Student: The target is an enamine/imine deaminase from Alcaligenaceae.

Target sequence: MKTWEPRRLAPPAGHYAYAVQTGNLVYLSGVLPDLARGSDFAVQFGTCFERIEAILAEGGLDLSHLVQCTVYLSDITLWDEFNRLYRERLGAHRCARTVVPVGALHFGALIEVQAVAEAIPSTAA

Starting minibinder: SDEERLERLVERFASALEDPEAALYVRLQLEFYKEQGYTSAELARALRNAVRIMSKYTRLSREEIEEILREVEGLIERMAAEDRRRGGGGR

Predicted complex (target, then binder):
Amino acid sequence: MKTWEPRRLAPPAGHYAYAVQTGNLVYLSGVLPDLARGSDFAVQFGTCFERIEAILAEGGLDLSHLVQCTVYLSDITLWDEFNRLYRERLGAHRCARTVVPVGALHFGALIEVQAVAEAIPSTAA
Amino acid sequence: SDEERLERLVERFASALEDPEAALYVRLQLEFYKEQGYTSAELARALRNAVRIMSKYTRLSREEIEEILREVEGLIERMAAEDRRRGGGGR
């Protein structure tokens, strides 16, 4: 079991790893947006997925390697905009998806995403 | 210096956040941006955004938040001019 420490992100601000790999599966901790880049939902969505991409890139992966996304929205009224942006970002790729409206998210974020990805198998096997 | 003033505003804001992890997040994120070569004006803009989003999670009054925002705006203006001078001379 291996923890990932992506070089393109600040160190974790709490007791967690950005991702943990076991076998071929990579479990990402809940990813919040880069709130310093702006508060608009489209900006939060964009920086959240940029951070997901930065984590995946540490293992040579990209969004096409996602197998599951669990999405927490602070308000159900964000659903339509979320769905549009998500479709645009993922393109043809489809993974298992759950979207849940919740109450307040940490730091006042509008979105948090927990994902699972499948790592590229080693060629040595 | 304006950079020292920015650092003091970051610490004032982060210290006022009720959640210690939120405070650490703000400090770590801004330090990481500095290490990545963000200009001083970009860092001040990042602080402004953080203040606007997270201010309701602080123990600061609305008046204190407005004061911080005014000071940050002044820093942004001065630092943009300073960054232009440095960029022209320092690449």
């Amino acid at each position: 079991m291996k923890t990932w420490e992506p070089r393109r992100l600040a160190p974790p601000a709490g007791h967690y790893a950005y991702a943990v790999q076991t076998g071929n599966l990579v479990y990402l901790s809940g990813v919040l947006p880069d709130l310093a880049r702006g508060s608009d939902f489209a900006v939060q969505f964009g920086t959240c997925f940029e951070r997901i991409e930065a984590i995946l890139a540490e293992g040579g992966l990209d969004l096409s390697h996602l197998v599951q996304c669990t999405v927490y929205l602070s308000d159900i009224t964000l659903w339509d905009e979320f769905n549009r942006l998500y479709r645009e970002r993922l393109g043809a790729h489809r993974c298992a998806r759950t979207v849940v409206p919740v109450g307040a998210l940490h730091f006042g974020a509008l979105i948090e995403v927990q994902a699972v990805a499948e790592a590229i198998p080693s060629t040595a096997a | 210096s304006d950079e020292e003033r920015l650092e003091r505003l970051v610490e004032r804001f982060a210290s006022a956040l009720e959640d210690p992890e939120a405070a650490l997040y703000v400090r770590l994120q801004l330090e990481f941006y500095k290490e990545q070569g963000y200009t001083s004006a970009e860092l001040a803009r990042a602080l402004r955004n953080a203040v606007r989003i997270m201010s309701k999670y602080t123990r600061l009054s609305r008046e204190e938040i407005e004061e911080i925002l005014r000071e940050v705006e002044g820093l942004i203006e001065r630092m943009a001019a300073e960054d232009r001078r440095r960029g022209g001379g320092g690449r």

Tutor: Every structure and effect on binding here is a computed prediction, not a measurement.

Student: Suppose the binder takes Asp19 to Lys, Phe32 to Leu, Tyr33 to Gln and Tyr57 to Glu. What happens to binding?

Tutor: It probably weakens greatly. The original residues hydrogen-bond to the target's His106 and Asp34 and rest against its Arg8 to Ala10 and Phe107 loops. The variant has no reliable pose, so no single loss can be blamed.

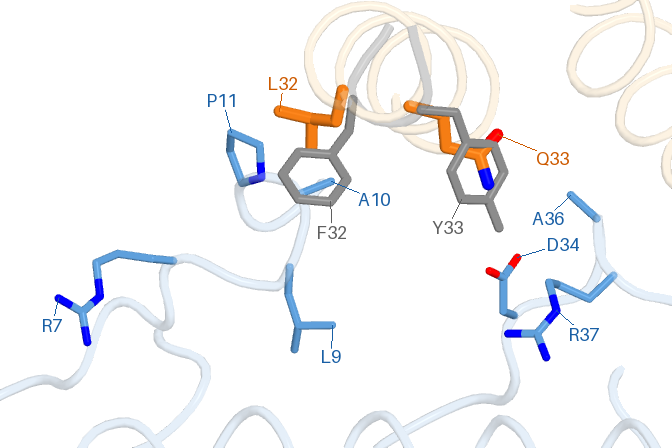
Phe32 to Leu and Tyr33 to Gln, overlaid on the earlier pose near target Leu9 and Asp34, with old side chains gray, new ones orange and target residues blue. Dashes in these pictures mark polar contacts in a single prediction; some don't hold up in repeat predictions, and the text doesn't count them.

Student: Does Ala50 to Ile give better affinity than the incumbent, our best design so far?

Tutor: Yes, better predicted affinity, so it becomes the incumbent. In binder helix 3, alanine only grazes the target's Leu35 and Ala36. The larger isoleucine packs against Ala36, presumably filling a nonpolar gap.

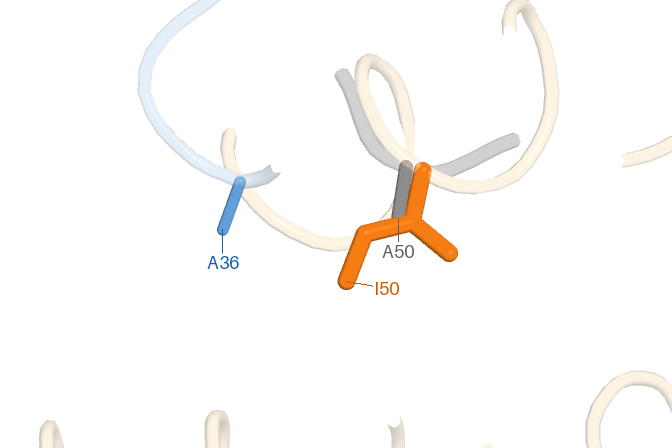
Ala50 to Ile beside target Ala36.

Student: Is the Arg5 to Glu version a better binder?

Tutor: No, they are predicted to be on par, and Arg5 stays. Neither side chain keeps contact with the target from helix 1, which may be why reversing the charge matters so little.

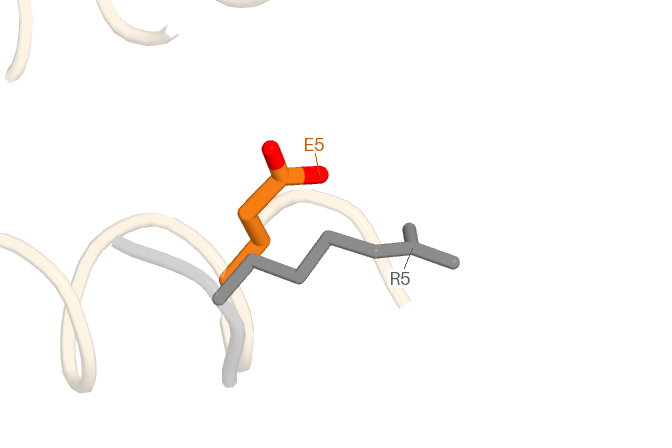
Arg5 to Glu, with no target residue near enough to draw.

Student: Does a variant with Gln29 to Glu, Phe32 to His, Ala46 to Gly and Arg84 to Ala lose or gain affinity?

Tutor: It gains predicted affinity, and all four are carried forward. In helix 2, Glu29 trades a hydrogen bond to the target's Asp34 for a salt bridge with its Arg51, though Asp34's like charge stays close. His32 keeps phenylalanine's packing on target Arg8, Leu9 and Ala10 and adds a hydrogen bond to the Arg8 backbone. Position 46 still only brushes the target, and 84 stays clear. The new polar contacts may help, but no substitution is isolated.

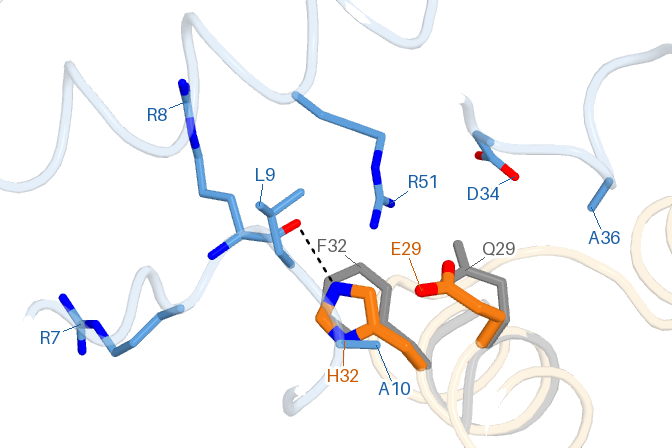
Phe32 to His and Gln29 to Glu near target Arg8, Asp34 and Arg51.

Student: What would Leu28 to Tyr, Glu29 to Met, Gly46 to Ala and Tyr57 to Phe do?

Tutor: Binding would probably weaken. On the target, Tyr28 adds Pro12 to leucine's Pro11 and Ala13 contacts, Phe57 reaches Phe107 as well as Gly108, and Ala46 still skims Ala36. Met29 lies against Asp34 and Ala36 but forfeits the salt bridge, a loss the extra packing may not repay.

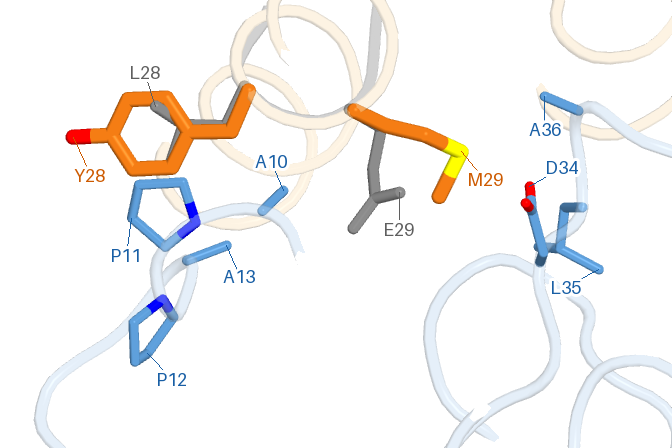
Leu28 to Tyr and Glu29 to Met near target Pro11, Pro12 and Asp34.

Student: Does Tyr25 to Val improve on the incumbent's affinity?

Tutor: No, predicted affinity is far poorer. From helix 2, tyrosine packs against the target's Leu35 and Phe107 and hydrogen-bonds to the Leu35 backbone. Valine touches Ala13 and Phe107 but loses Leu35, and binder Leu28 loses target Pro11. This site seems to need the long ring and its hydroxyl.

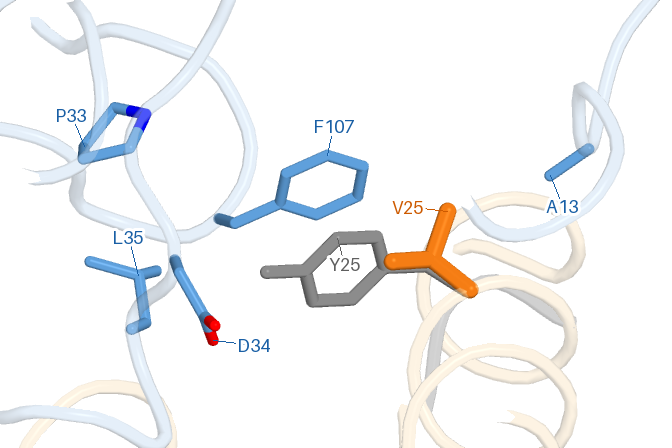
Tyr25 to Val among target Ala13, Leu35 and Phe107.

Student: Is Ser55 to Ala better than the incumbent?

Tutor: No, they are modelled as about equal, so Ser55 stays. This helix 3 position makes no lasting target contact with or without its hydroxyl.

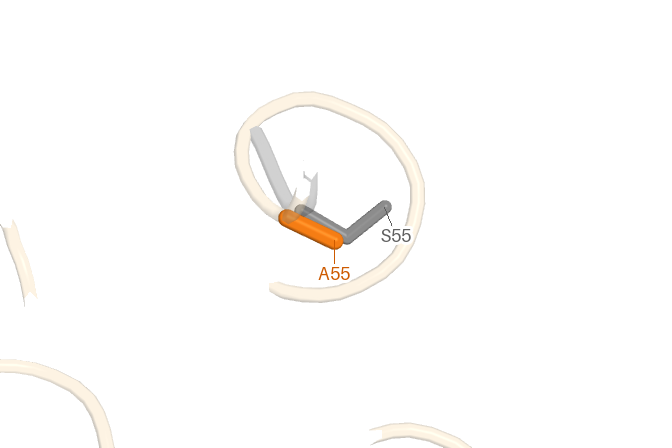
Ser55 to Ala, with no target residue within drawing range.

Student: Do Glu21 to Arg, Tyr33 to Arg, Gly46 to Asp and Met54 to Val together lose or gain affinity?

Tutor: They lose a great deal of predicted affinity. Arg33 replaces tyrosine's hydrogen bond and packing with a salt bridge to the target's Asp34, and Asp46 meets its Ala36. But Arg21 keeps only target His106, dropping Gly14, and Val54 cannot reach Phe107. The binder's Asp19 and Tyr25 also lose their hydrogen bonds, so the disturbance apparently spreads.

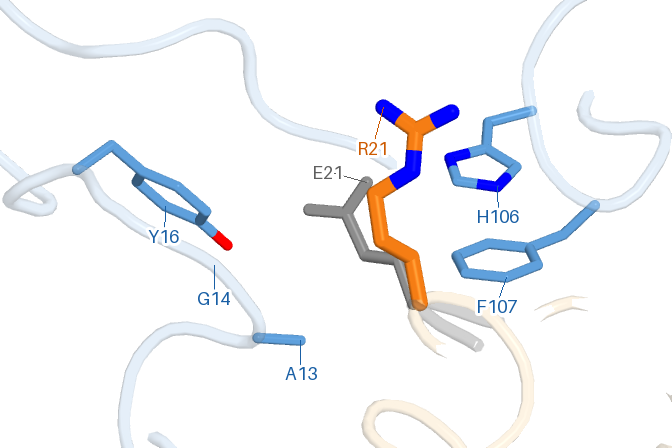
Glu21 to Arg near target Gly14 and His106.

Student: Suppose Glu21 to Asp is introduced alone. What happens?

Tutor: Probably little change, and Glu21 stays. Glutamate rests on the target's Gly14 and His106, while the shorter aspartate only brushes them and their neighbours. That packing appears to contribute little.

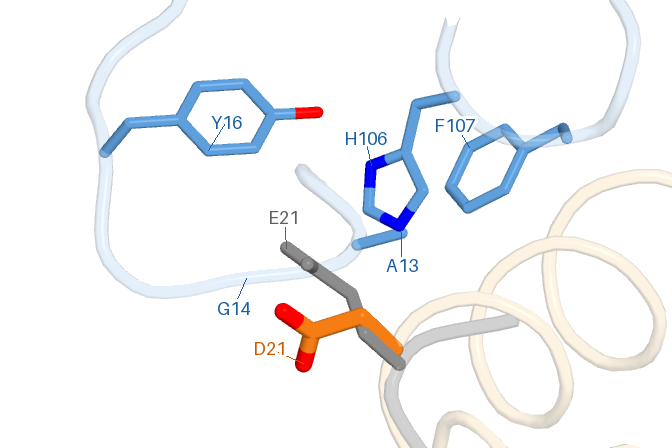
Glu21 to Asp near target Gly14, His106 and Phe107.

Student: Does Gln36 to Glu give better affinity?

Tutor: No, about equal predicted affinity, so it is not kept. This helix 2 glutamine just grazes the target's Arg7. An acid might seem a natural partner, but the glutamate forms no steady contact.

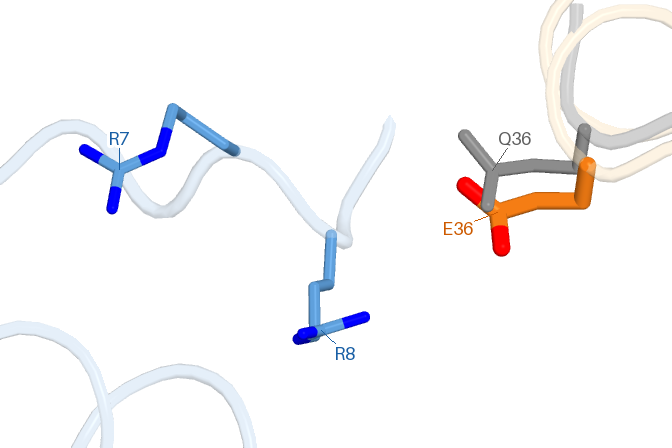
Gln36 to Glu near target Arg7 and Arg8.

Student: Is a version with Glu29 to Arg, Asn49 to Arg and Met54 to Val a better binder?

Tutor: No, it is predicted to be far poorer, with no dependable pose. It replaces the partner of the target's Arg51 with a like charge, removes the asparagine that hydrogen-bonds to the Ala36 backbone, and shortens the side chain on Phe107. Any of these could contribute.

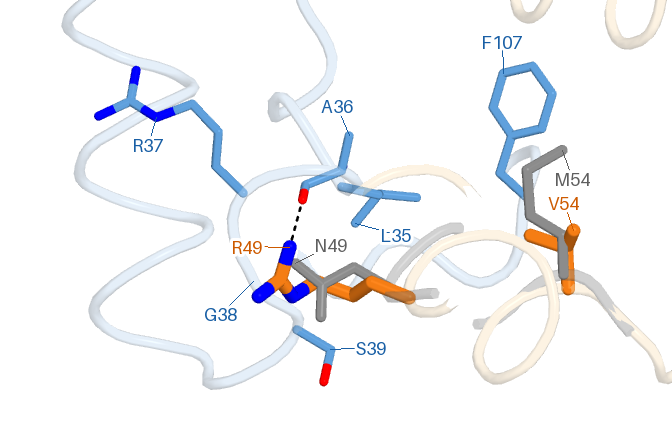
Asn49 to Arg and Met54 to Val near target Ala36, Gly38 and Phe107.

Student: Is affinity lost or gained with Asp19 to Glu, Tyr33 to His and Thr58 to Ser?

Tutor: It is gained in the predictions, making this the new incumbent. The longer Glu19, in a binder loop, keeps the hydrogen bond to the target's His106 and now packs against it too. His33 keeps the bond to target Asp34 while shedding tyrosine's packing. Position 58 has no steady contact either way. Preserving both bonds may matter, but the credit belongs to the set.

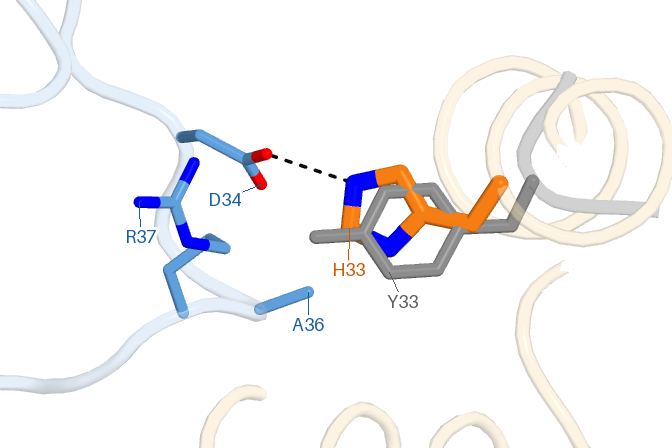
Tyr33 to His near target Asp34, Ala36 and Arg37.

Student: What would Glu29 to Ala, Gln36 to Val and Gly46 to Ala do to binding?

Tutor: It would likely weaken. Ala29 loses the salt bridge to the target's Arg51, position 36 remains out of contact, and Ala46 now packs on target Ala36. The missing bridge is a plausible cause, though both variants that make position 29 nonpolar up to here also restore Ala46.

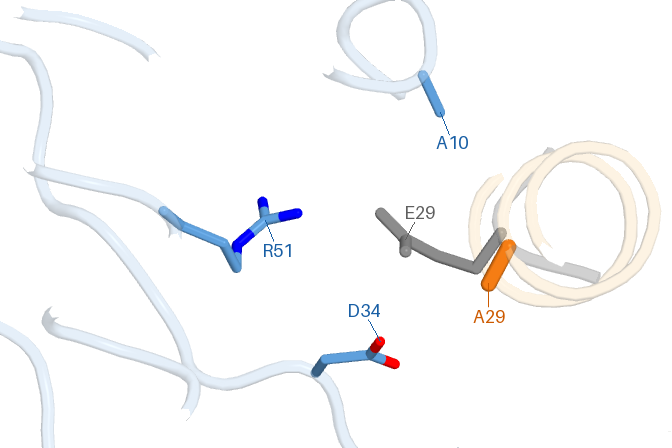
Glu29 to Ala near target Asp34 and Arg51.

Student: Do Ala22 to Phe, Leu28 to Trp, Glu29 to Trp and Met54 to Ile give better affinity?

Tutor: No, far poorer predicted affinity, and no trustworthy pose emerges. Ala22 and Met54 normally meet the target's Phe107, Leu28 its Pro11 and Ala13, and Glu29 its Arg51. Three bulky rings may overcrowd this face of helix 2, but that is conjecture.

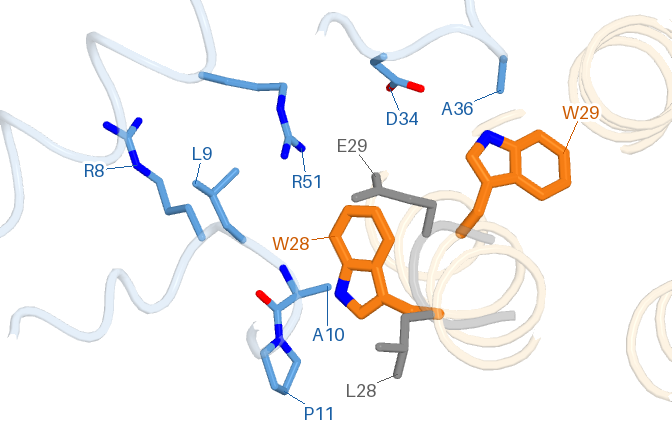
Leu28 to Trp and Glu29 to Trp near target Pro11, Asp34 and Arg51.

Student: Is the Ile50 to Ala version better than the incumbent?

Tutor: No, it is expected to bind far more weakly. Isoleucine's packing on the target's Ala36 disappears, and alanine holds no contact. Lone substitutions in both directions now favor the larger hydrophobic side chain.

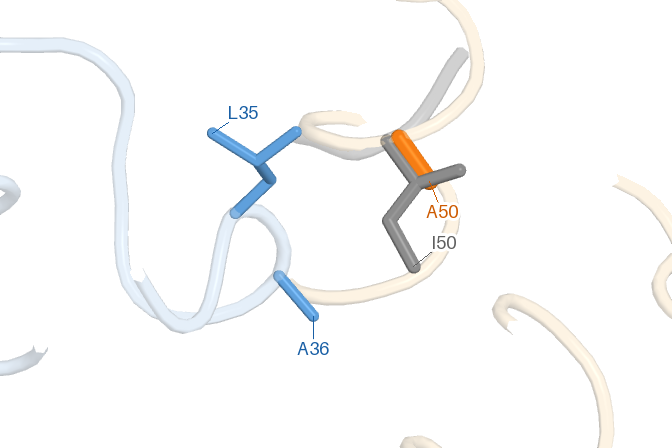
Ile50 to Ala near target Leu35 and Ala36.

Student: Do Leu24 to Ile, Leu28 to Thr, Glu29 to Asp and Tyr38 to Lys lose or gain affinity?

Tutor: They lose heavily in predicted affinity. Ile24 still meets the target's Ala13, Asp29 still pairs with its Arg51, and binder His33 gains contact with Arg37. However, Thr28 gives up target Pro11 and Ala13, barely reaching Ala10, and Lys38 replaces loop packing on Arg37 with a like charge. Lost packing and repulsion may explain the drop, and the salt bridge alone does not prevent it.

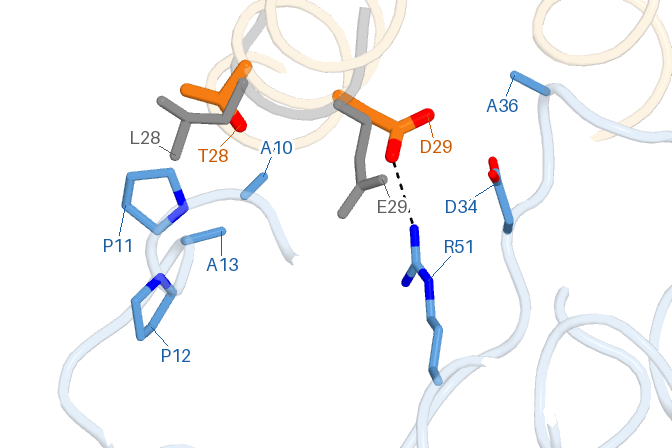
Glu29 to Asp and Leu28 to Thr near target Pro11, Ala13 and Arg51.

Student: Which design is best overall?

Tutor: The incumbent carrying Glu19, Glu29, His32, His33, Gly46, Ile50, Ser58 and Ala84. It is predicted to bind far better than the start, with a confidently modelled interface.

Final sequence: SDEERLERLVERFASALEEPEAALYVRLELEHHKEQGYTSAELARGLRNIVRIMSKYSRLSREEIEEILREVEGLIERMAAEDARRGGGGR

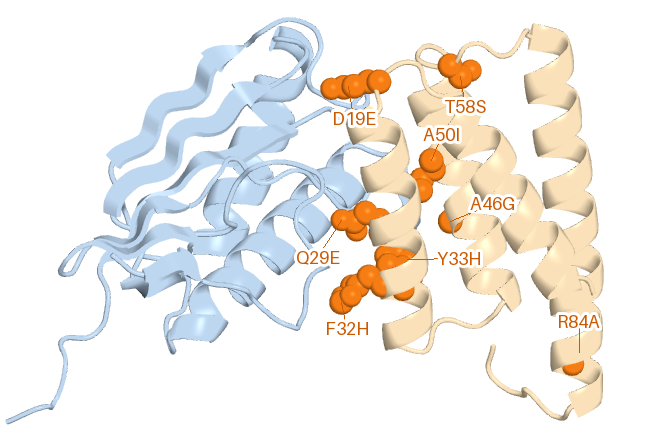
The final complex, with the target pale blue, the binder pale orange and side chains differing from the start as orange spheres.

Student: What does this target want from a binder?

Tutor: The predictions most clearly favor tyrosine at binder position 25, hydrogen-bonding to the backbone of target Pro33 and Leu35 while packing on Phe107, and a large hydrophobe such as isoleucine at 50, against target Ala36.

With less certainty, since they change only in groups, they favor hydrogen-bonding side chains at 19, 32, 33 and 49, facing the target's His106, Arg8 backbone, Asp34 and Ala36 backbone respectively. They also favor glutamate at 29 for target Arg51, leucine at 28 for Pro11 and Ala13, and methionine at 54 and an aromatic ring at 57 for Phe107.

They argue against shrinking 25 or 50 and, more tentatively, against shortening 54, crowding helix 2 with large rings, or placing positive charges opposite the target's Arg37 and Arg51. The lone substitutions at binder positions 5, 21, 36 and 55 offer no predicted gain.